# Side-chain replacements in a minibinder for acyl carrier protein

The target is acyl carrier protein from Clostridium.

Target sequence: MNINEYNRFIKIIKEKLPPNFNNLEIKKYFTLSEDLMINSILFYSLLIDIEKNFNITFENVTMDADEYRTVGDLAQYITQLLEEEKSGVK

Starting binder: NKEEEKKKTKKIFKKLKKILEEEVEKIIKEAKKKGKDVELFEQYASLIMEVFSYLLEKLEKKKSGKVTKKEIRKMQKIAKLFVKELKKLVKELQ

Computed backbone of the complex, before any changes:
């Protein structure tokens, strides 16, 4: 994921956060649930927004919040999907 | 045949959405009876139904065209998870 793609990803995450998190610098080691307070409802909403923004398809019904604990975990998965789109691997 | 499978899947998904909607409405109604301000919970309820409907639609339109039993069970699990999360929000907030 290049820096422009990463900045778009971070912007989408910030849109799910309470207003008091507006100036927070999001680190890759932050947990979605505990550090960013993203509950399961917001987690799936976040995945949907990412799919639309990046024009990718998660296997979203098999994704559990427990499997993608940190911002970095999710970023890595998105990077993998973007690379698969470029190579034509399905 | 795949027309029959699609009809069965639509019936299951319609039922799942209705059950989820009824459970969510029940939670909000109970919170209102206790005198809580439910505007935030109503926003979460709307989001729950929007997200759940999107996930169901995505399953119906996927390339394979067939929704598996595992995927149906996952949607049931997600519905239960959303109900649990909403109950937790109502309990911890206000």
């Amino acid at each position: 994921m290049n820096i422009n793609e990463y900045n778009r990803f971070i912007k989408i995450i910030k849109e799910k956060l309470p207003p008091n998190f507006n100036n927070l610098e999001i680190k890759k080691y932050f947990t979605l649930s505990e550090d960013l307070m993203i509950n399961s409802i917001l987690f799936y909403s976040l995945l949907i927004d990412i799919e639309k923004n990046f024009n990718i398809t998660f296997e979203n019904v098999t994704m559990d919040a427990d499997e993608y604990r940190t911002v970095g975990d999710l970023a890595q998965y998105i990077t993998q999907l973007l690379e698969e789109e470029k190579s034509g691997v399905k | 045949n795949k027309e029959e499978e699609k009809k069965k899947t639509k019936k299951i998904f319609k039922k799942l959405k209705k059950i989820l909607e009824e459970e969510v409405e029940k939670i909000i109604k109970e919170a209102k009876k206790k005198g809580k301000d439910v505007e935030l919970f109503e926003q979460y309820a709307s989001l729950i139904m929007e997200v759940f409907s999107y996930l169901l639609e995505k399953l119906e339109k996927k390339k394979s065209g067939k929704v598996t039993k595992k995927e149906i069970r996952k949607m049931q699990k997600i519905a239960k998870l959303f109900v649990k999360e909403l109950k937790k929000l109502v309990k911890e907030l206000q």

Every structure and outcome here is a computed prediction, with no binding experiment behind it.

## Ile48→Thr/Tyr54→Lys/Leu81→Lys

Q: Binder Ile48 rests on target Ile41, and binder Leu81 on target Ser40. Binder Tyr54 meets target Ile48 and Lys52 and hydrogen-bonds to Glu51. True or false: Ile48→Thr/Tyr54→Lys/Leu81→Lys would boost predicted affinity.

A: False; predicted affinity stays about level, and the starting sequence remains the working design. Lys54 keeps only target Ile48, Thr48 still meets target Ile41, and binder Lys81 and Glu85 gain hydrogen bonds around target Ser40. Gains may offset losses.

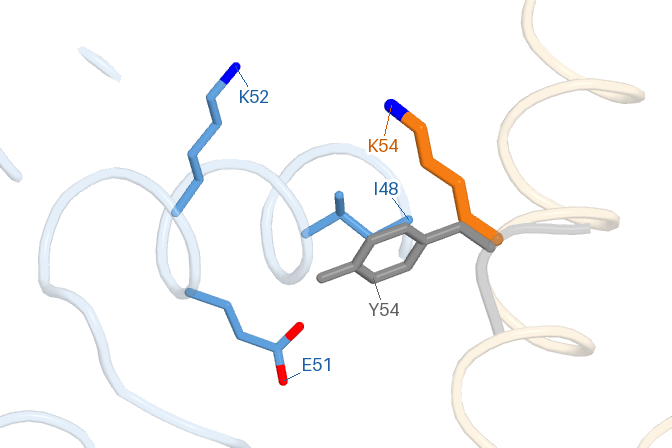
Tyr54→Lys, with the old side chain gray, the new one orange, and target Ile48, Glu51 and Lys52 blue. Only one of the repeated predictions is pictured each time, with dashes for its possible hydrogen bonds; only those that persist from model to model count as bonds in the text.

## Lys62→Leu/Glu71→Asp/Glu85→Asp

Q: Binder Lys62 and Glu71 make no lasting target contact, while Glu85 lies against target Ser40 and Ile41. Is predicted binding worse or better with Lys62→Leu/Glu71→Asp/Glu85→Asp?

A: Better, and this mutant becomes the working design. Asp85 touches target Asn39 and Ile41 and hydrogen-bonds to both the backbone and side chain of target Ser40. Leu62 only grazes the target, and Asp71 stays clear. The shorter carboxylate at 85 plausibly suits the serine, though its effect is not isolated.

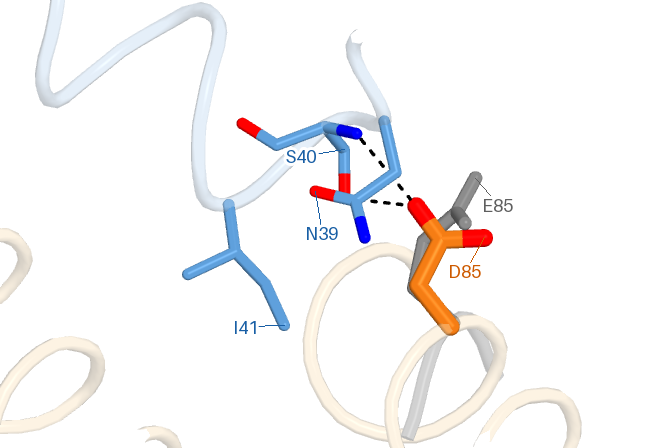
Glu85→Asp beside target Asn39, Ser40 and Ile41.

## Tyr44→Leu/Leu62→Gln/Phe82→Tyr

Q: Binder Tyr44 covers target Ile41 and Leu42, Leu62 grazes target Thr57 and Glu59, and Phe82 sits against target Ser40, Ile41 and Tyr44. How does Tyr44→Leu/Leu62→Gln/Phe82→Tyr alter the interaction?

A: The predicted interaction is greatly diminished. Leu44 only brushes target Ile41, Gln62 makes no stable contact, and Tyr82 keeps the ring's partners. Uncovering the hydrophobic patch, burying a new hydroxyl, or both could be responsible.

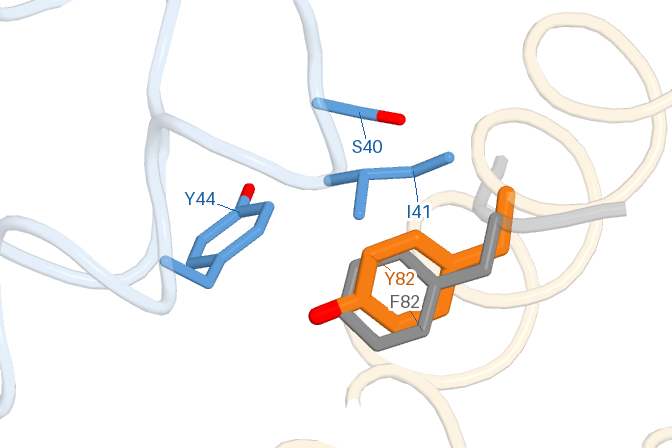
Phe82→Tyr beside target Ser40, Ile41 and Tyr44.

## Tyr54→Leu/Ile78→Asn/Phe82→Asp

Q: Binder Tyr54 engages target Ile48 and Glu51, Ile78 meets target Tyr44 and Thr62, and Phe82 spans target Ser40, Ile41 and Tyr44. If we introduce Tyr54→Leu/Ile78→Asn/Phe82→Asp, should we expect improvement?

A: No, expect a steep decline. The binder cannot be placed reliably, so its new contacts are unknown. An amide and a carboxylate facing nonpolar target side chains would probably shed water without finding polar partners.

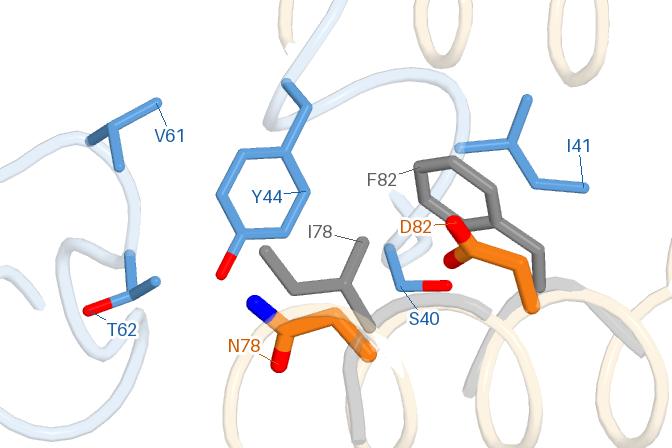
Phe82→Asp/Ile78→Asn laid onto the earlier design's pose, with target Ser40, Ile41, Tyr44, Val61 and Thr62.

## Val51→Ala/Leu81→Val/Phe82→Tyr

Q: Binder Val51 nestles among target Tyr44, Ser45 and Ile48. Binder Leu81 hydrogen-bonds through its backbone to target Ser40, and Phe82 covers target Ser40, Ile41 and Tyr44. True or false: Val51→Ala/Leu81→Val/Phe82→Tyr would raise predicted affinity.

A: False; predicted affinity falls sharply, and no trustworthy complex emerges. Alanine may leave a central cavity, valine is less favorable in a helix than leucine, and tyrosine again adds a hydroxyl.

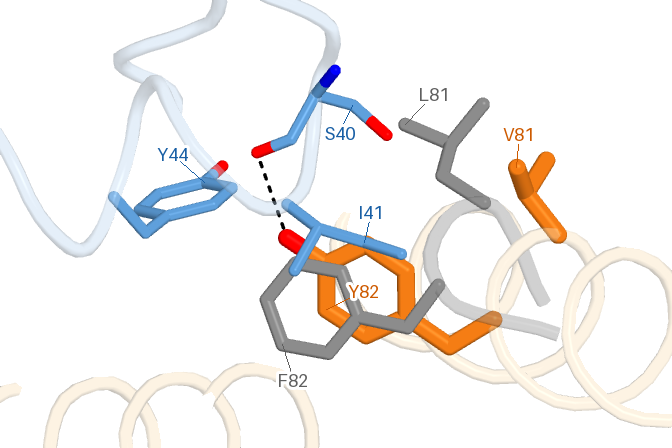
Phe82→Tyr/Leu81→Val near target Ser40, Ile41 and Tyr44.

## Tyr44→Met/Ile48→Ala/Ile78→Leu

Q: Binder Tyr44 and Ile48 share target Ile41, the tyrosine also reaching target Leu42. Binder Ile78 meets target Tyr44 and Thr62. Is modelled binding worse or better with Tyr44→Met/Ile48→Ala/Ile78→Leu?

A: Better, and all three replacements enter the working design. Met44 and Ala48 keep their predecessors' partners, and Leu78 keeps target Tyr44. Binder Leu86 now reaches target Ile41 as Asp85 leaves it, and Leu81 trades its backbone bond for packing against target Ser40. Slimmer, helix-friendly side chains may let the binder settle around target Ile41.

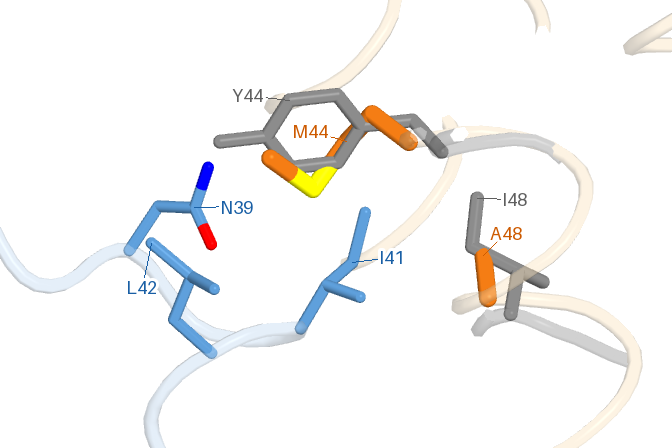
Tyr44→Met/Ile48→Ala near target Asn39, Ile41 and Leu42.

## Val51→Thr/Leu59→Ala/Leu81→Gln

Q: Binder Val51 contacts target Tyr44, Ser45 and Ile48, Leu59 touches target Val61, and Leu81 touches target Ser40. What does Val51→Thr/Leu59→Ala/Leu81→Gln do to the interaction?

A: The computed interaction is diminished. Thr51 loses target Ser45, and Gln81 only skims target Ser40. Ala59 still reaches target Val61, but its lone methyl probably buries less surface.

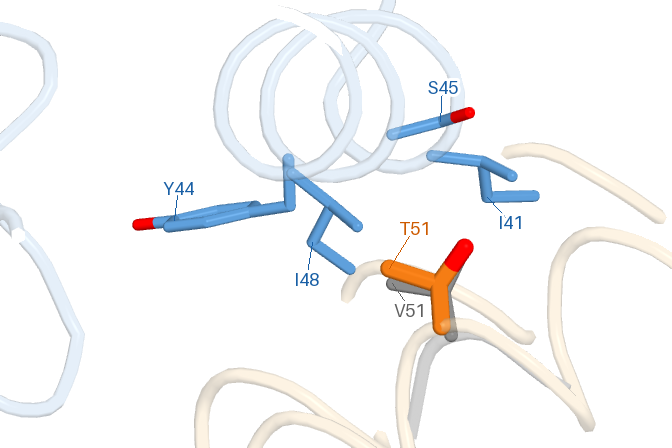
Val51→Thr among target Ile41, Tyr44, Ser45 and Ile48.

## Met44→Phe/Met75→Phe/Leu78→Ile

Q: Binder Met44 covers target Ile41 and Leu42, Met75 grazes target Val61 and Thr62, and Leu78 meets target Tyr44. Should we expect Met44→Phe/Met75→Phe/Leu78→Ile to improve the binder?

A: No, expect a decline. Phe44 adds target Asn39, Phe75 settles on target Val61 and Thr62, and Ile78 adds target Thr62. These extra contacts do not explain the result.

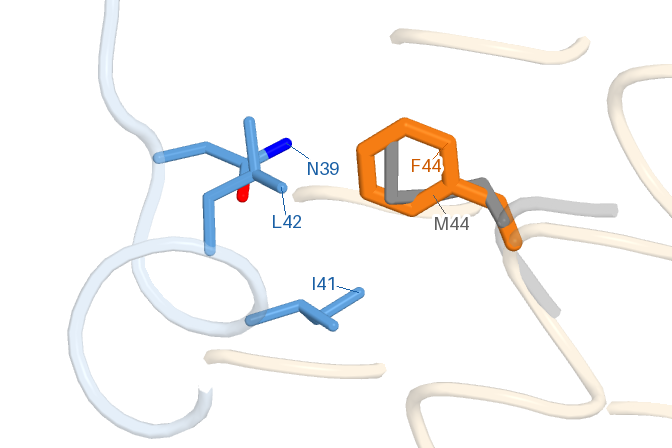
Met44→Phe beside target Asn39, Ile41 and Leu42.

## Val51→Thr/Lys61→Arg/Leu81→Gln

Q: Binder Val51 meets target Tyr44, Ser45 and Ile48, Leu81 meets target Ser40, and Lys61 has no steady partner. True or false: Val51→Thr/Lys61→Arg/Leu81→Gln would boost computed affinity.

A: False; computed affinity stays roughly level, and the working design stands. Thr51 and Gln81 loosen as before, and Arg61 stays clear. Binder Leu55 gains target Ile48, while Asp85 gains target Ile41 but loses its bond to the target Ser40 side chain. The earlier Thr51/Gln81 mutant may therefore owe its decline to Ala59, unless Arg61 compensates here.

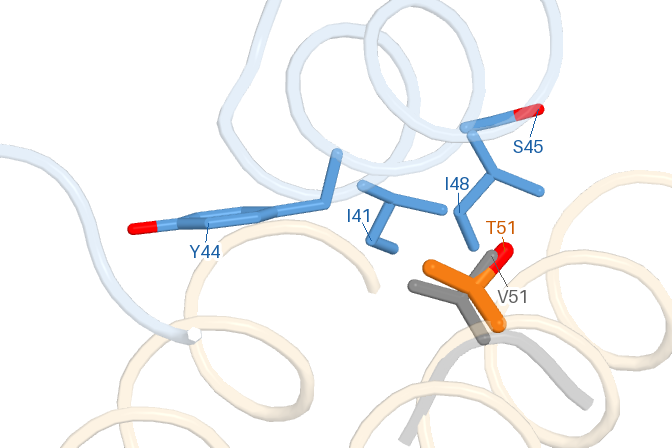
Val51→Thr with target Ile41, Tyr44, Ser45 and Ile48.

## Leu47→Ile/Phe82→Tyr/Asp85→Ser

Q: Binder Leu47 lies on target Ile41 and Ser45, Phe82 spans target Ser40, Ile41 and Tyr44, and Asp85 hydrogen-bonds to target Ser40. Is predicted binding worse or better with Leu47→Ile/Phe82→Tyr/Asp85→Ser?

A: Much worse. Ile47 makes only glancing contacts, Tyr82 retains just target Ile41, and Ser85 disengages. Binder Met44 and Ala48 also leave target Ile41. Serine may be too short to replace aspartate, while the other replacements may disturb the hydrophobic fit.

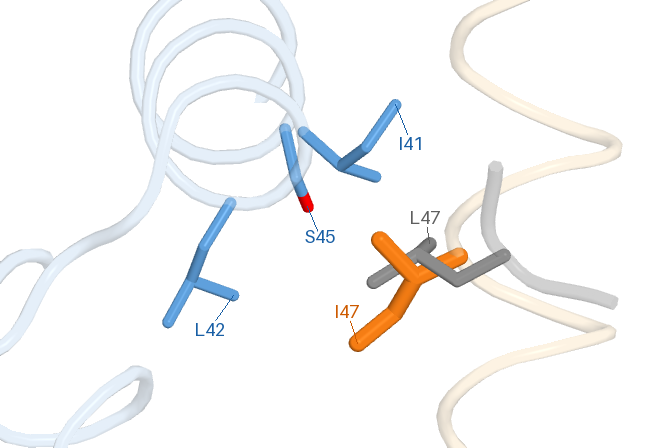
Leu47→Ile beside target Ile41, Leu42 and Ser45.

## Leu81→Gln/Phe82→Leu/Leu86→Trp

Q: Binder Leu81 touches target Ser40, Leu86 touches target Ile41, and Phe82 touches both plus target Tyr44. How does Leu81→Gln/Phe82→Leu/Leu86→Trp change the interaction?

A: The modelled interaction is much weaker. Leu82 misses target Tyr44, Gln81 skims target Ser40, and Trp86 keeps target Ile41, which binder Leu47 loses. Since Gln81 appears in a tolerated mutant, the missing ring at 82 or the bulk at 86 is the likelier cause.

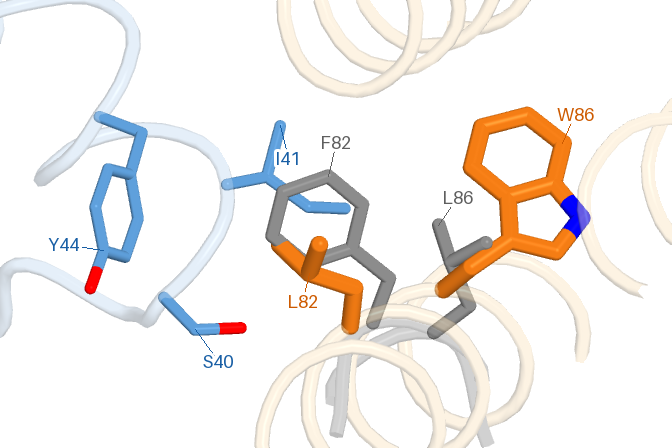
Phe82→Leu/Leu86→Trp near target Ser40, Ile41 and Tyr44.

## Tyr54→Glu/Lys58→Tyr/Leu86→Trp

Q: Binder Lys58 forms a salt bridge with target Glu51, hydrogen-bonds to the target Phe58 backbone and touches target Val61. Binder Tyr54 meets target Ile48, and Leu86 meets target Ile41. With Tyr54→Glu/Lys58→Tyr/Leu86→Trp, should we expect improvement?

A: No, expect a large decline. Each new side chain keeps its nonpolar partner, but the salt bridge and backbone bond vanish. Removing a positive charge and adding a negative one near target Glu51 is probably costly. Trp86 again coincides with binder Leu47 leaving target Ile41.

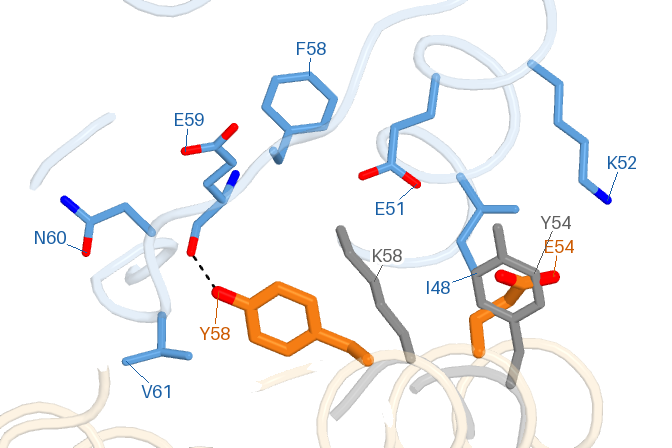
Lys58→Tyr/Tyr54→Glu near target Ile48, Glu51, Lys52, Phe58 and Val61.

## Ala48→Leu/Asp85→Glu/Leu86→Thr

Q: Binder Ala48 and Leu86 both contact target Ile41, while Asp85 engages target Asn39 and Ser40. True or false: Ala48→Leu/Asp85→Glu/Leu86→Thr would increase predicted affinity.

A: False; predicted affinity drops steeply. Leu48 keeps target Ile41, Thr86 loses it, and Glu85 lacks the bonds to target Ser40. Glutamate's extra methylene may misplace the carboxylate here, and leucine may crowd the interface, since binder Val51 also loses target Ser45 and Ile48.

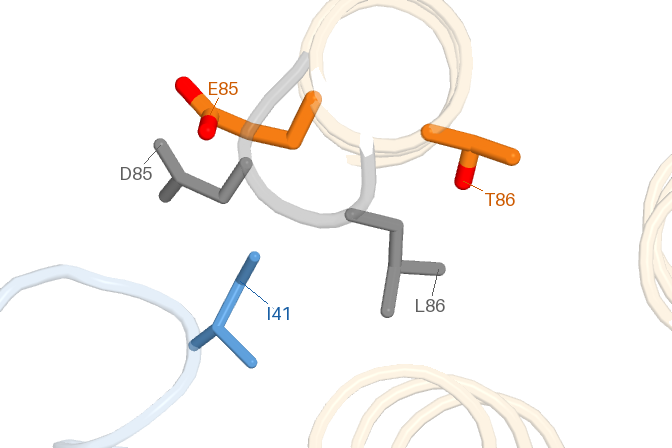
Asp85→Glu/Leu86→Thr near target Ile41, with the old binder laid onto the new pose.

## Leu47→Gly/Lys58→Thr/Leu78→Asp

Q: Binder Leu47 covers target Ile41 and Ser45, Lys58 engages target Glu51, Phe58 and Val61, and Leu78 rests on target Tyr44. Is computed binding worse or better with Leu47→Gly/Lys58→Thr/Leu78→Asp?

A: Far worse, with no dependable bound arrangement. Glycine removes a nonpolar side chain and tends to destabilize helices, threonine cannot form a salt bridge, and aspartate brings charge toward an aromatic ring. Any of these could contribute.

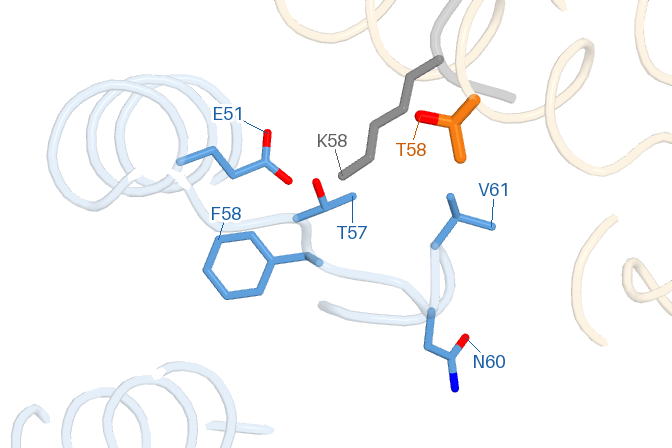
Lys58→Thr near target Glu51, Thr57, Phe58, Asn60 and Val61.

## Met44→Glu/Val51→Ile/Leu86→Phe

Q: Binder Met44 covers target Ile41 and Leu42, Val51 meets target Tyr44, Ser45 and Ile48, and Leu86 touches target Ile41. How does Met44→Glu/Val51→Ile/Leu86→Phe affect the interaction?

A: The predicted interaction is sharply diminished. Glu44 disengages, Ile51 trades target Tyr44 for target Ile41, and Phe86 only brushes that isoleucine. A charge at 44 probably suits the hydrophobic patch poorly, and the larger residues may fit less well.

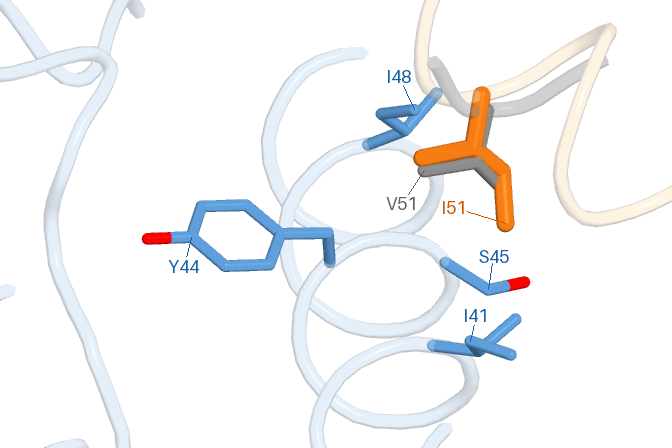
Val51→Ile among target Ile41, Tyr44, Ser45 and Ile48.

## Lys58→His/Phe82→Val/Asp85→His

Q: Binder Lys58 pairs with target Glu51, Phe82 spans target Ser40, Ile41 and Tyr44, and Asp85 hydrogen-bonds to target Ser40. If we introduce Lys58→His/Phe82→Val/Asp85→His, should the binder improve?

A: No, expect a severe decline. The binder's placement is too uncertain to read contacts. Mostly neutral histidine is probably a poor substitute for either charged residue, and valine lacks phenylalanine's reach.

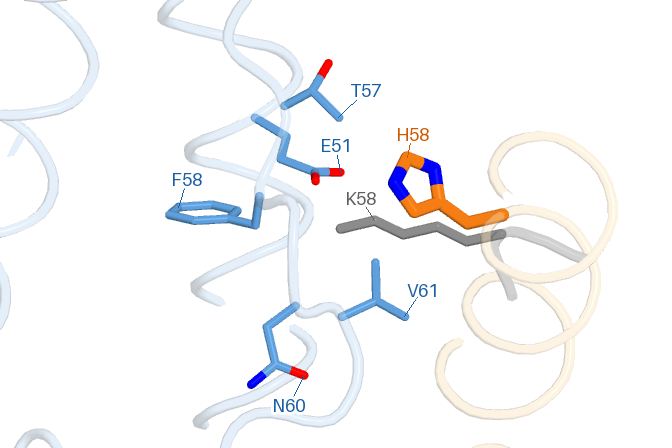
Lys58→His near target Glu51, Thr57, Phe58, Asn60 and Val61.

## What this target wants from a binder

The best design combines Lys62→Leu/Glu71→Asp/Glu85→Asp with Tyr44→Met/Ile48→Ala/Ile78→Leu. It is predicted to be far better than the start, with a confidently modelled interface.

Final binder: NKEEEKKKTKKIFKKLKKILEEEVEKIIKEAKKKGKDVELFEQMASLAMEVFSYLLEKLEKLKSGKVTKKDIRKMQKLAKLFVKDLKKLVKELQ

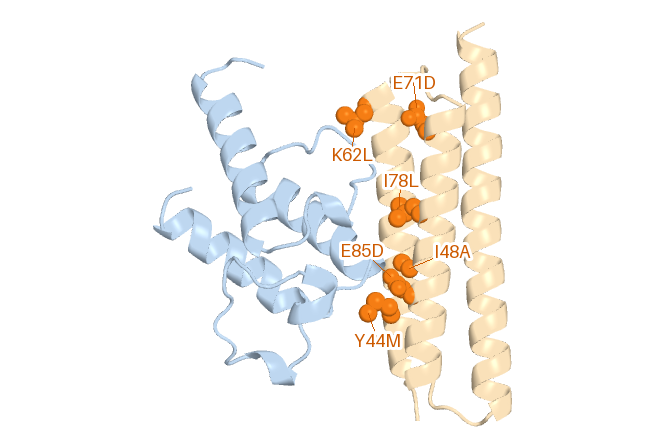
The final complex, with the target pale blue, the binder pale orange and side chains that differ from the start as orange spheres.

The predictions favor a closely fitted nonpolar face on the binder's second and third helices. Binder Met44, Leu47, Ala48, Phe82 and Leu86 surround target Ile41, while binder Val51, Leu55, Leu78 and Phe82 meet target Tyr44. Binder Val51 and Tyr54 cover target Ile48, and binder Leu55 and Leu59 cover target Val61.

They also favor polar anchors at either end: a short carboxylate at binder 85 for target Ser40, and a long, positive side chain at binder 58 for target Glu51 and the Phe58 backbone. Binder position 81 appears to tolerate polar residues.

Because replacements come in groups, advice on single positions is inferred. The predictions argue against acidic residues at binder 44, 54, 78 or 82, large aromatics at 86, shrinking Leu47, Val51 or Leu59, and giving up Lys58 or Phe82. Even tyrosine at 82 appears only in mutants that fare far worse. Matching shape and polarity seems to matter more than adding contacts.